Mutating a nanobody against a Bacillales thioredoxin

The target is thiol reductase thioredoxin from Bacillales.

Target sequence: MISITTLEQFEEAIRQDKPALVKFQAGWCPDCTRLDMFIGPIQEQFDGYTWYDIDRDVLPEVAEAYDVRGIPSLLVFKDGEKTAHLHSAHAKTPDQVTEFLTSLER

Starting nanobody (VHH), numbered sequentially along the chain: EVQLVESGGGLVQPGGSLTLSCAASGFTVSDFTMAWYRQAPGKKRELVAGVFTDDFTFYMDSVKGRFTISRDNAKNSVYLQMNSLRAEDTAVYYCAAFDSRRENDGYWGQGTLVTVSS

Predicted starting complex, target first:
Amino acid sequence: MISITTLEQFEEAIRQDKPALVKFQAGWCPDCTRLDMFIGPIQEQFDGYTWYDIDRDVLPEVAEAYDVRGIPSLLVFKDGEKTAHLHSAHAKTPDQVTEFLTSLER
Amino acid sequence: EVQLVESGGGLVQPGGSLTLSCAASGFTVSDFTMAWYRQAPGKKRELVAGVFTDDFTFYMDSVKGRFTISRDNAKNSVYLQMNSLRAEDTAVYYCAAFDSRRENDGYWGQGTLVTVSS
């Protein structure tokens, strides 16, 4: 995943032609640590996205602007606009994340 | 009322062992993600180890193989067995609980001091 640490990097990432998948997380978050353990194969399976990582505590203004209330959260952007949002309550297992991403391909 | 009470901290020599305990009340530990954190003087609090509601465990790299987290549902408690202690393990250790079904900031204990010194 590509780390985003500035607002400018975020704005550039979501304007790319390839859809952006943005994971919001923090190092203190146990669920984020668990997601990191299983996300690798899923990231490889869904390679139609550019995968980005944002620390919510580094860019709280971006998290607030896009209604990221809990972590981990996965947001999808196309042409600078949020088109999908997997809230943290539903981002706990490989099946939940895979089902979410599969649903976007239909 | 939700409470987490840590105990078992103390002074130990390098290479020594300690067992930390976290007694929970007001909730069932098997329903929550339970984790240990530590904060050394002048440093940020860091995640050390955790156990999820399905008993999956994880550890930070620097403690892997030396520390073991466990949960005793009958005693509503969580433990951190710390072996092969090093000076760098000196910190206040905190127990925390996170409701895995909700988005929340978690519940925290008051901490127990571990000092590893010659």

Every structure and binding outcome here is a computed prediction rather than an experimental measurement.

1. The first mutation, E103H in the nanobody's CDR3, is disfavored by the calculation. The original glutamate lies against target R69, G70 and S88, hydrogen bonding to S88 and to the backbone of G70. Histidine keeps no stable contact with the target. Its ring probably cannot reproduce the reach and hydrogen-bond geometry of a carboxylate, and the starting design remains the running best.

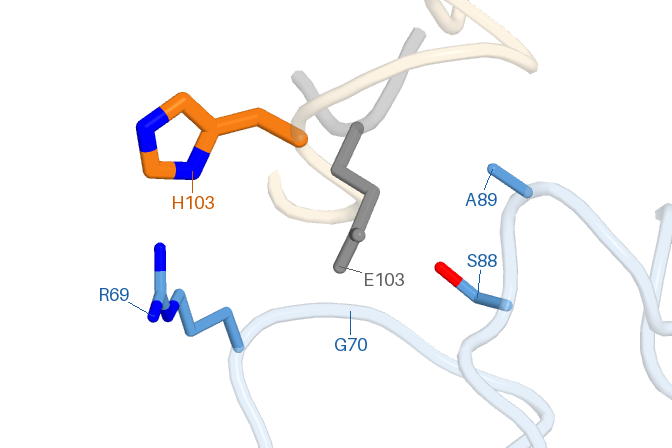
E103H beside target R69, G70 and S88, with the old side chain in gray, the new one in orange and target residues in blue. The close-ups each come from a single predicted structure, whose polar contacts are dashed; a bond that most other predictions lack is treated as absent in the text.

2. Combining F56I in CDR2 with E103D in CDR3 gives a better predicted binder. F56 rested against target R34 and M37, which isoleucine only grazes. The shorter D103 keeps the hydrogen bond to target S88 but gives up the glutamate's other contacts. Elsewhere, binder L47 picks up target W28, and binder F52 trades target D31 for M37. Both mutated residues touch less than before, so the benefit may lie in how their neighbors settle, and neither mutation can be credited alone. Both are carried forward.

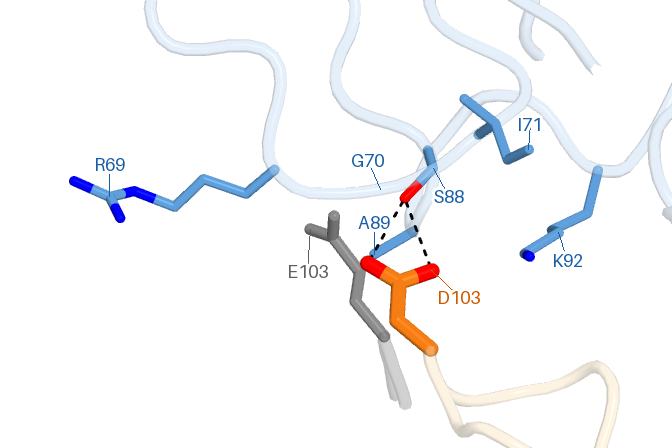
E103D with nearby target residues, including G70, S88 and K92.

3. With N104E in CDR3, predicted binding is essentially unchanged. Neither the asparagine nor the glutamate makes lasting contact with the target, so the added charge apparently has nothing to pair with. The running best keeps N104.

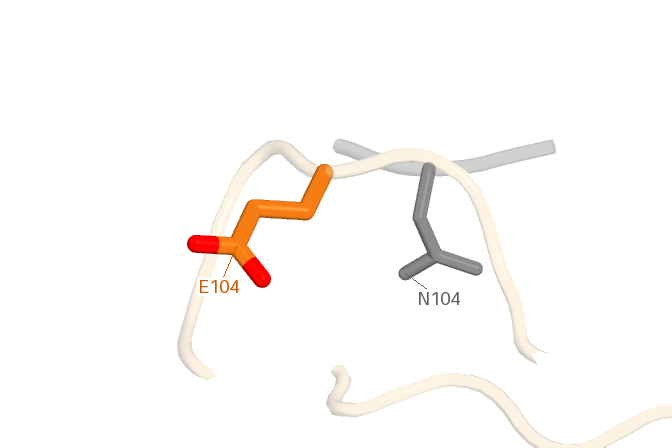
N104E, with no target residue close enough to be drawn.

4. F98K and S100I, both in CDR3, are together expected to reduce affinity sharply. In the running best, F98 sits against target P30 and the backbone of S100 hydrogen bonds to target K92. The variant cannot be placed reliably on the target, so its contacts are unknown. A charge beside the nonpolar proline could be costly, as could a bulky branched residue in place of serine, but this step cannot separate the two. Neither is kept.

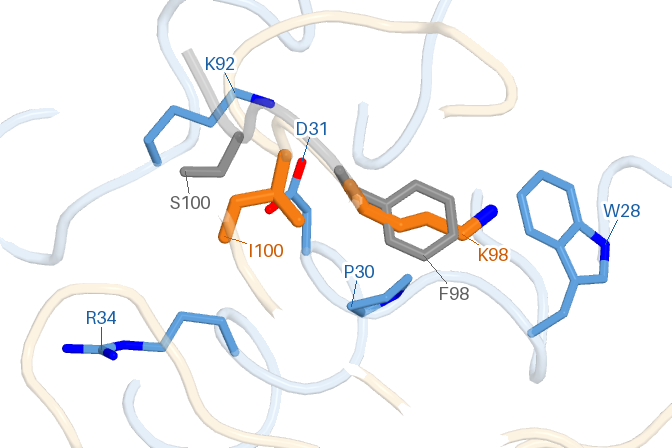
F98K and S100I overlaid on the earlier design's pose, near target P30, D31 and K92.

5. F98N on its own performs about the same in silico as the running best. Asparagine only brushes target P30, where the phenyl ring made full contact, while binder L47 now meets that proline and may compensate. An aromatic ring at position 98 therefore seems dispensable in this background. With nothing gained, F98 stays.

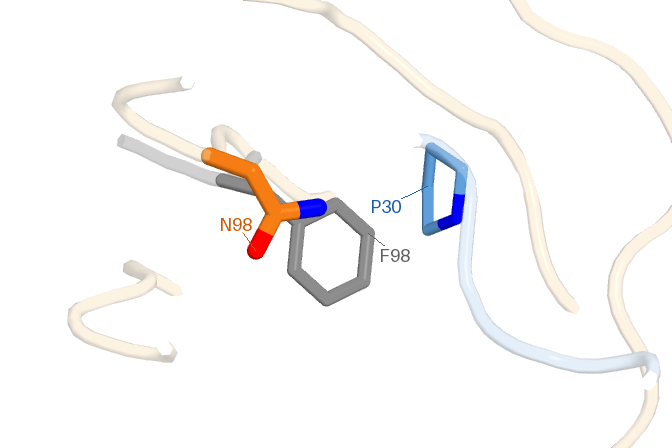
F98N next to target P30.

6. When F52L in CDR2 is paired with R102T in CDR3, the modelled interaction gets much weaker. F52 had covered target P30, R34 and M37, whereas R102 only skimmed target K92. No trustworthy binding arrangement emerges for the variant. The broader footprint of F52 makes the loss of its ring the likelier cause, although neither mutation is tested alone. Both are dropped.

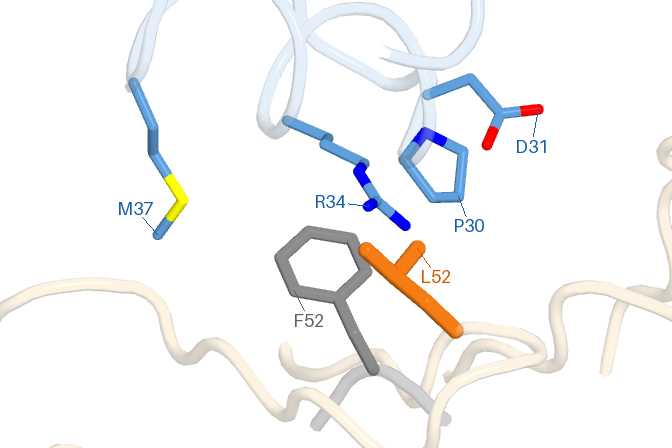
F52L among target P30, D31, R34 and M37.

7. D105I in CDR3 is favored by the calculation and joins the running best. Position 105 has no steady contact with the target before or after, so the effect appears indirect. Binder F98 now reaches target D31 and binder S100 hydrogen bonds to it. Against that, binder D103 comes close to the like charge of that same aspartate, and binder F52 loses target M37. One possible reading is that replacing an acidic residue with a branched hydrophobic one helps the loop adopt a shape that suits the target.

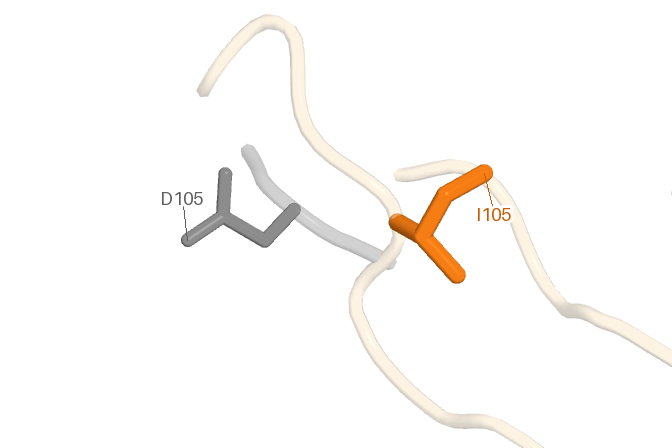
D105I, with no target residue within drawing distance.

8. The CDR2 mutation F58N yields a far poorer predicted binder. The phenylalanine lay over target P30 and T33, while the asparagine touches target M37 instead, and the nanobody shifts on the target. Binder T33 gains a hydrogen bond to target D31, and binder F98 and D103 reach target W28 and R69, respectively. However, binder L47 leaves target W28, and binder F98 and S100 both lose target D31. The large ring seems to help seat the nanobody on the target helix in a way that a small polar amide cannot, and F58 is retained.

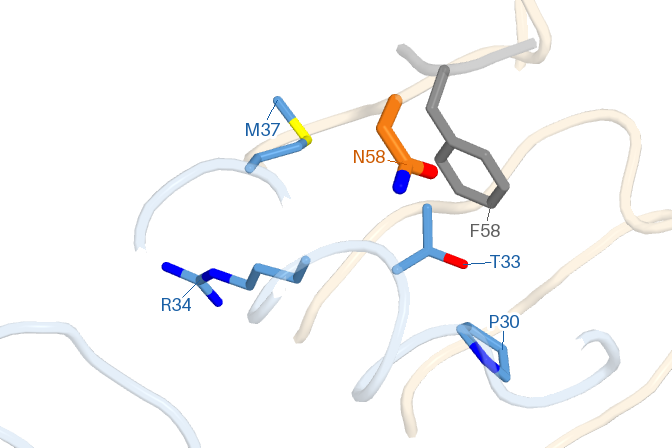
F58N facing target P30, T33, R34 and M37.

9. D103L underperforms the running best in silico. By this stage, D103 touches target G70, hydrogen bonds to target S88 and forms a salt bridge with target K92, despite its closeness to target D31. Leucine removes that charge conflict but makes only glancing contact with S88. Binder F98 and S100 lose target D31, and the S100 backbone loses its bond to target K92. New contacts from binder F52 and F58 to target M37 apparently do not make up for this polar network, so D103 stays.

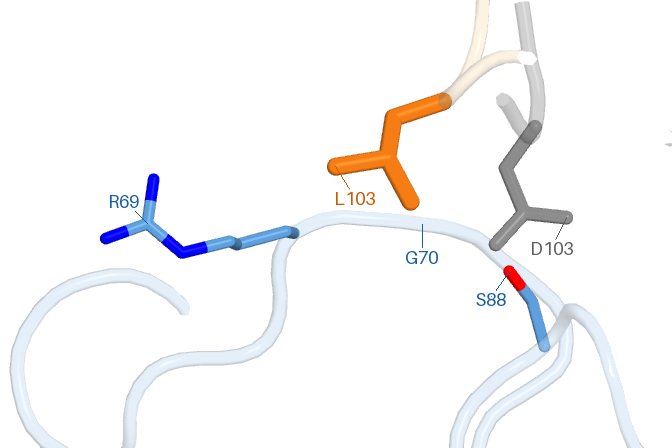
D103L near target R69, G70 and S88, with the old binder overlaid on the new pose.

10. D103I is also expected to reduce affinity and is set aside. Isoleucine only grazes target R69, G70 and S88. Once again, binder F52 and F58 gain target M37 while binder F98 and S100 let go of target D31. Similar results from two differently shaped hydrophobic residues suggest that the missing carboxylate is the problem.

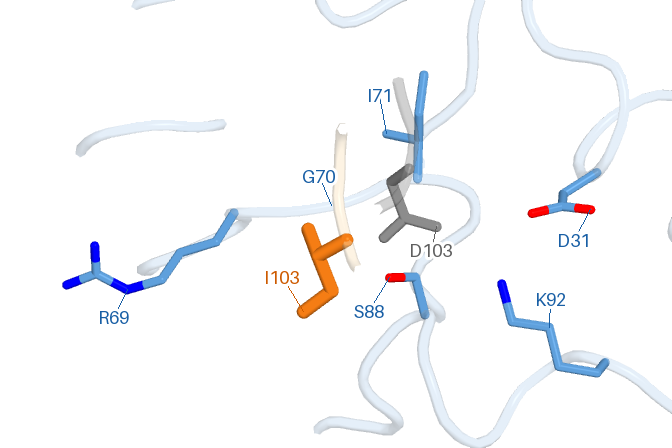
D103I with target D31, R69, G70, S88 and K92 around it.

11. D103R is strongly disfavored by the calculation. The aspartate was bonded to target S88 and K92, whereas the arginine variant has no dependable placement to inspect. A positive charge might look attractive near target D31, but it would also replace the salt-bridge partner of K92 with a longer, like-charged side chain. Repulsion and crowding are both plausible, and the running best is unchanged.

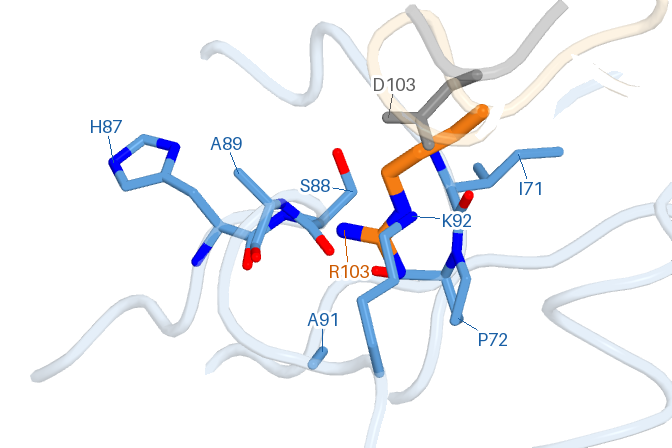
D103R overlaid on the earlier design's pose, near target I71, S88 and K92.

12. I56F with D103E, which reverses step 2 while keeping I105, makes the modelled interaction weaker. F56 again rests on target R34 and M37. E103 touches target G70 and S88 and hydrogen bonds to the serine's side chain and backbone, but lacks the salt bridge to target K92. The nanobody shifts, bringing binder F52 to target D31 and binder F58 to target M37. Meanwhile, binder F98 loses target D31, and binder S100 loses its bonds to target D31 and K92. The larger pair may disturb the fit of CDR3, though their separate effects remain unknown. I56 and D103 stay.

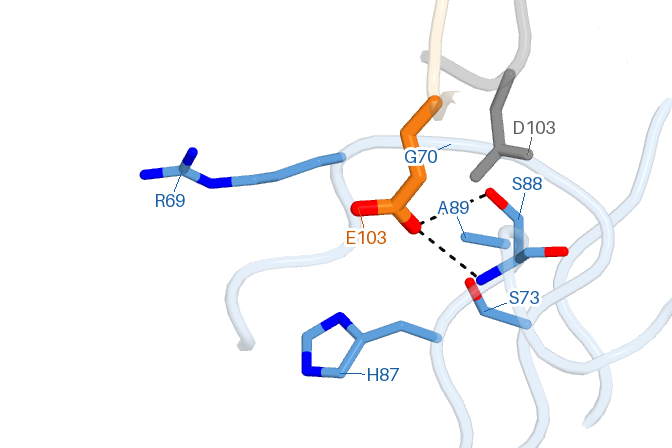
D103E near target R69, G70 and S88, with the old binder overlaid on the new pose.

13. D54Q in CDR2 is expected to reduce affinity by a large margin. The aspartate's salt bridge with target R34 becomes a hydrogen bond from a neutral glutamine, and no other contact changes. This points to charge pairing as the important feature, although the extra length of glutamine could also contribute. D54 is kept.

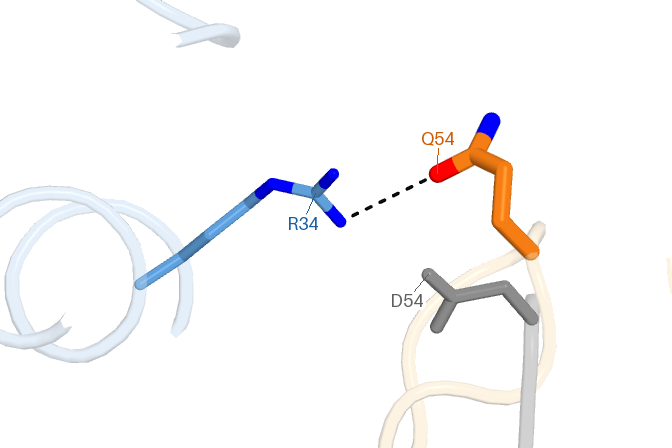
D54Q beside target R34.

14. The double mutant F52D and F98Y is a poorer predicted binder. D52 stays against target R34 and forms a salt bridge with it, but no longer covers target P30, and binder D54 loses its own bridge to that arginine. Y98 keeps target P30 but loses target D31. Binder T33 also leaves the proline, while binder F58 gains target R34 and M37. The new acid seems merely to displace an existing salt bridge at the cost of nonpolar contact, though the tyrosine may share the blame. Neither is adopted.

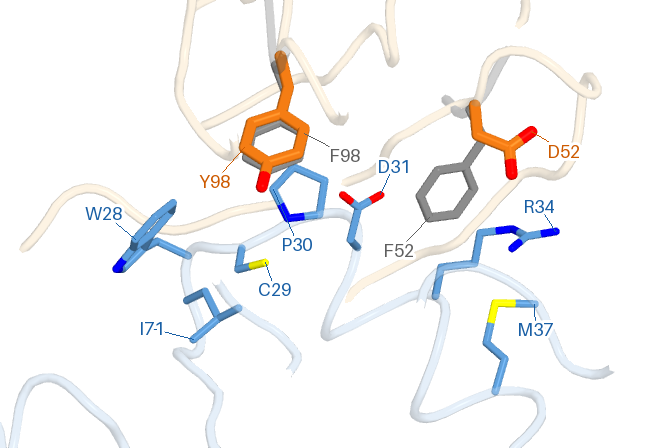
F52D and F98Y with target residues including P30, D31, R34 and M37.

15. G106A in CDR3 outperforms the running best in silico and is carried forward. Neither glycine nor alanine holds a contact with the target, so the contacts do not explain the gain. Alanine allows fewer backbone conformations and might steady the base of the loop, but that is conjecture.

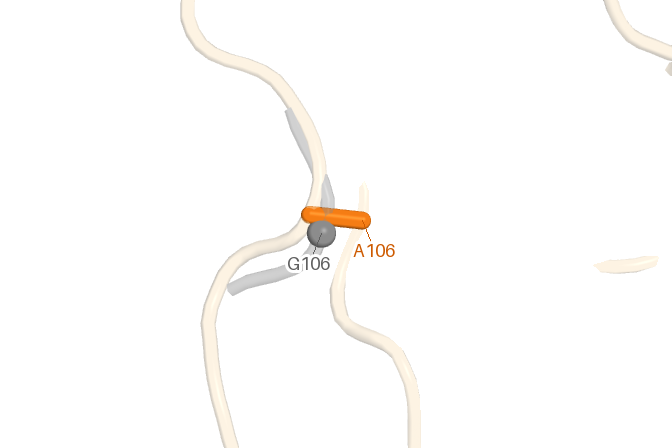
G106A, with no target residue near enough to show.

16. I56L leaves predicted affinity about where it was. Isoleucine lightly touches target R34 and M37, while leucine settles more fully against M37. That closer contact brings no clear benefit, suggesting that either aliphatic shape fits here. The running best retains I56.

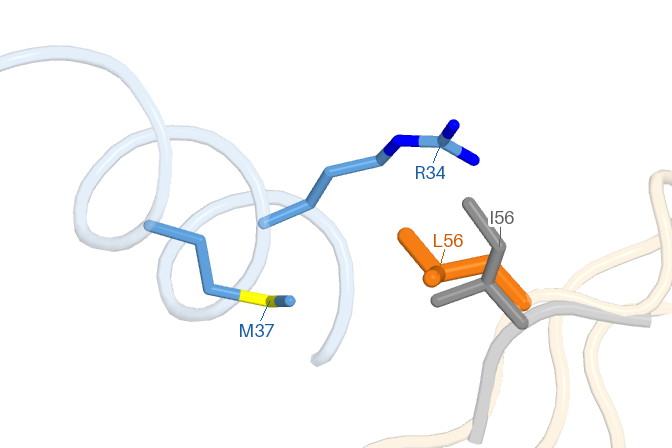
I56L alongside target R34 and M37.

17. With I56E and F98I together, the modelled interaction becomes far weaker. E56 lies against target R34 and forms a salt bridge with it. F98, which by now spans target C29, P30 and D31, gives way to an isoleucine that touches only P30, and binder S100 loses its side-chain and backbone hydrogen bonds to target K92. A branched residue at 98 may distort CDR3, or another acid near binder D54 may be unfavorable. Since F98N was tolerated earlier, ring loss alone is an uncertain explanation. Neither mutation is kept.

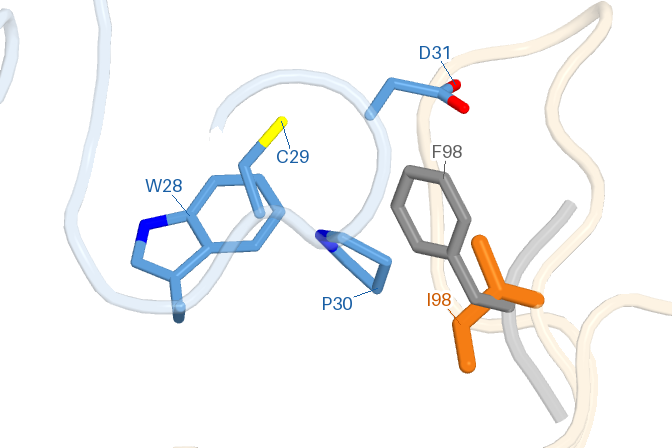
F98I near target W28, C29, P30 and D31.

The best design overall is the one from step 15, carrying F56I, E103D, D105I and G106A. It is a far better predicted binder than the starting nanobody, and its interface is modelled with confidence.

Final sequence: EVQLVESGGGLVQPGGSLTLSCAASGFTVSDFTMAWYRQAPGKKRELVAGVFTDDITFYMDSVKGRFTISRDNAKNSVYLQMNSLRAEDTAVYYCAAFDSRRDNIAYWGQGTLVTVSS

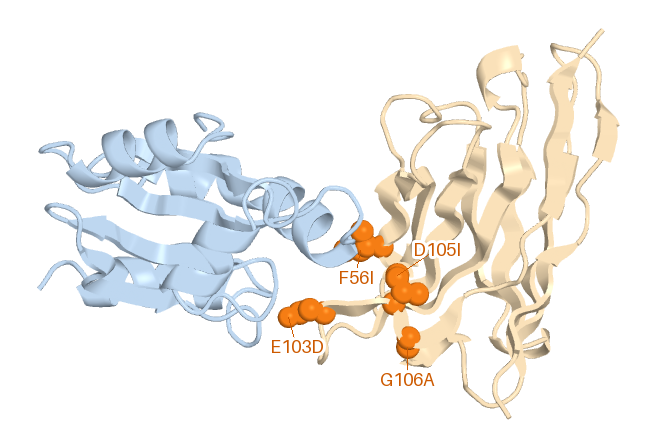
The whole final complex, with the target in pale blue, the binder in pale orange and side chains that differ from the start as orange spheres.

Against this target, the predictions favor a largely nonpolar surface around target W28 and P30, flanked by well-placed acids. Binder T33, F52, F58 and F98 surround the proline. The case for a large hydrophobic ring is clearest at 58, suggestive at 52, which changes only in double mutants, and mixed at 98. Framework residues Y37 and L47 contact target W28, with Y37 also bonding to its backbone, though neither is tested by mutation.

The calculation prefers aspartate at binder position 54, paired with target R34, and at 103, where it ends up bonding to target S88, K92 and the backbone of I71. Binder S100 adds hydrogen bonds to target D31 and K92, so a small polar residue appears to suit that spot. Isoleucine and leucine serve about equally at 56, and isoleucine at 105 and alanine at 106 are favored without steady target contact, perhaps through the shape of CDR3.

The predictions argue against neutralizing binder D54, replacing F58 with a small polar residue, or putting a hydrophobic or basic side chain at 103. They also give no support to extra acids at 52 or 56: both double mutants that add one form a new salt bridge with target R34, and both still underperform in silico.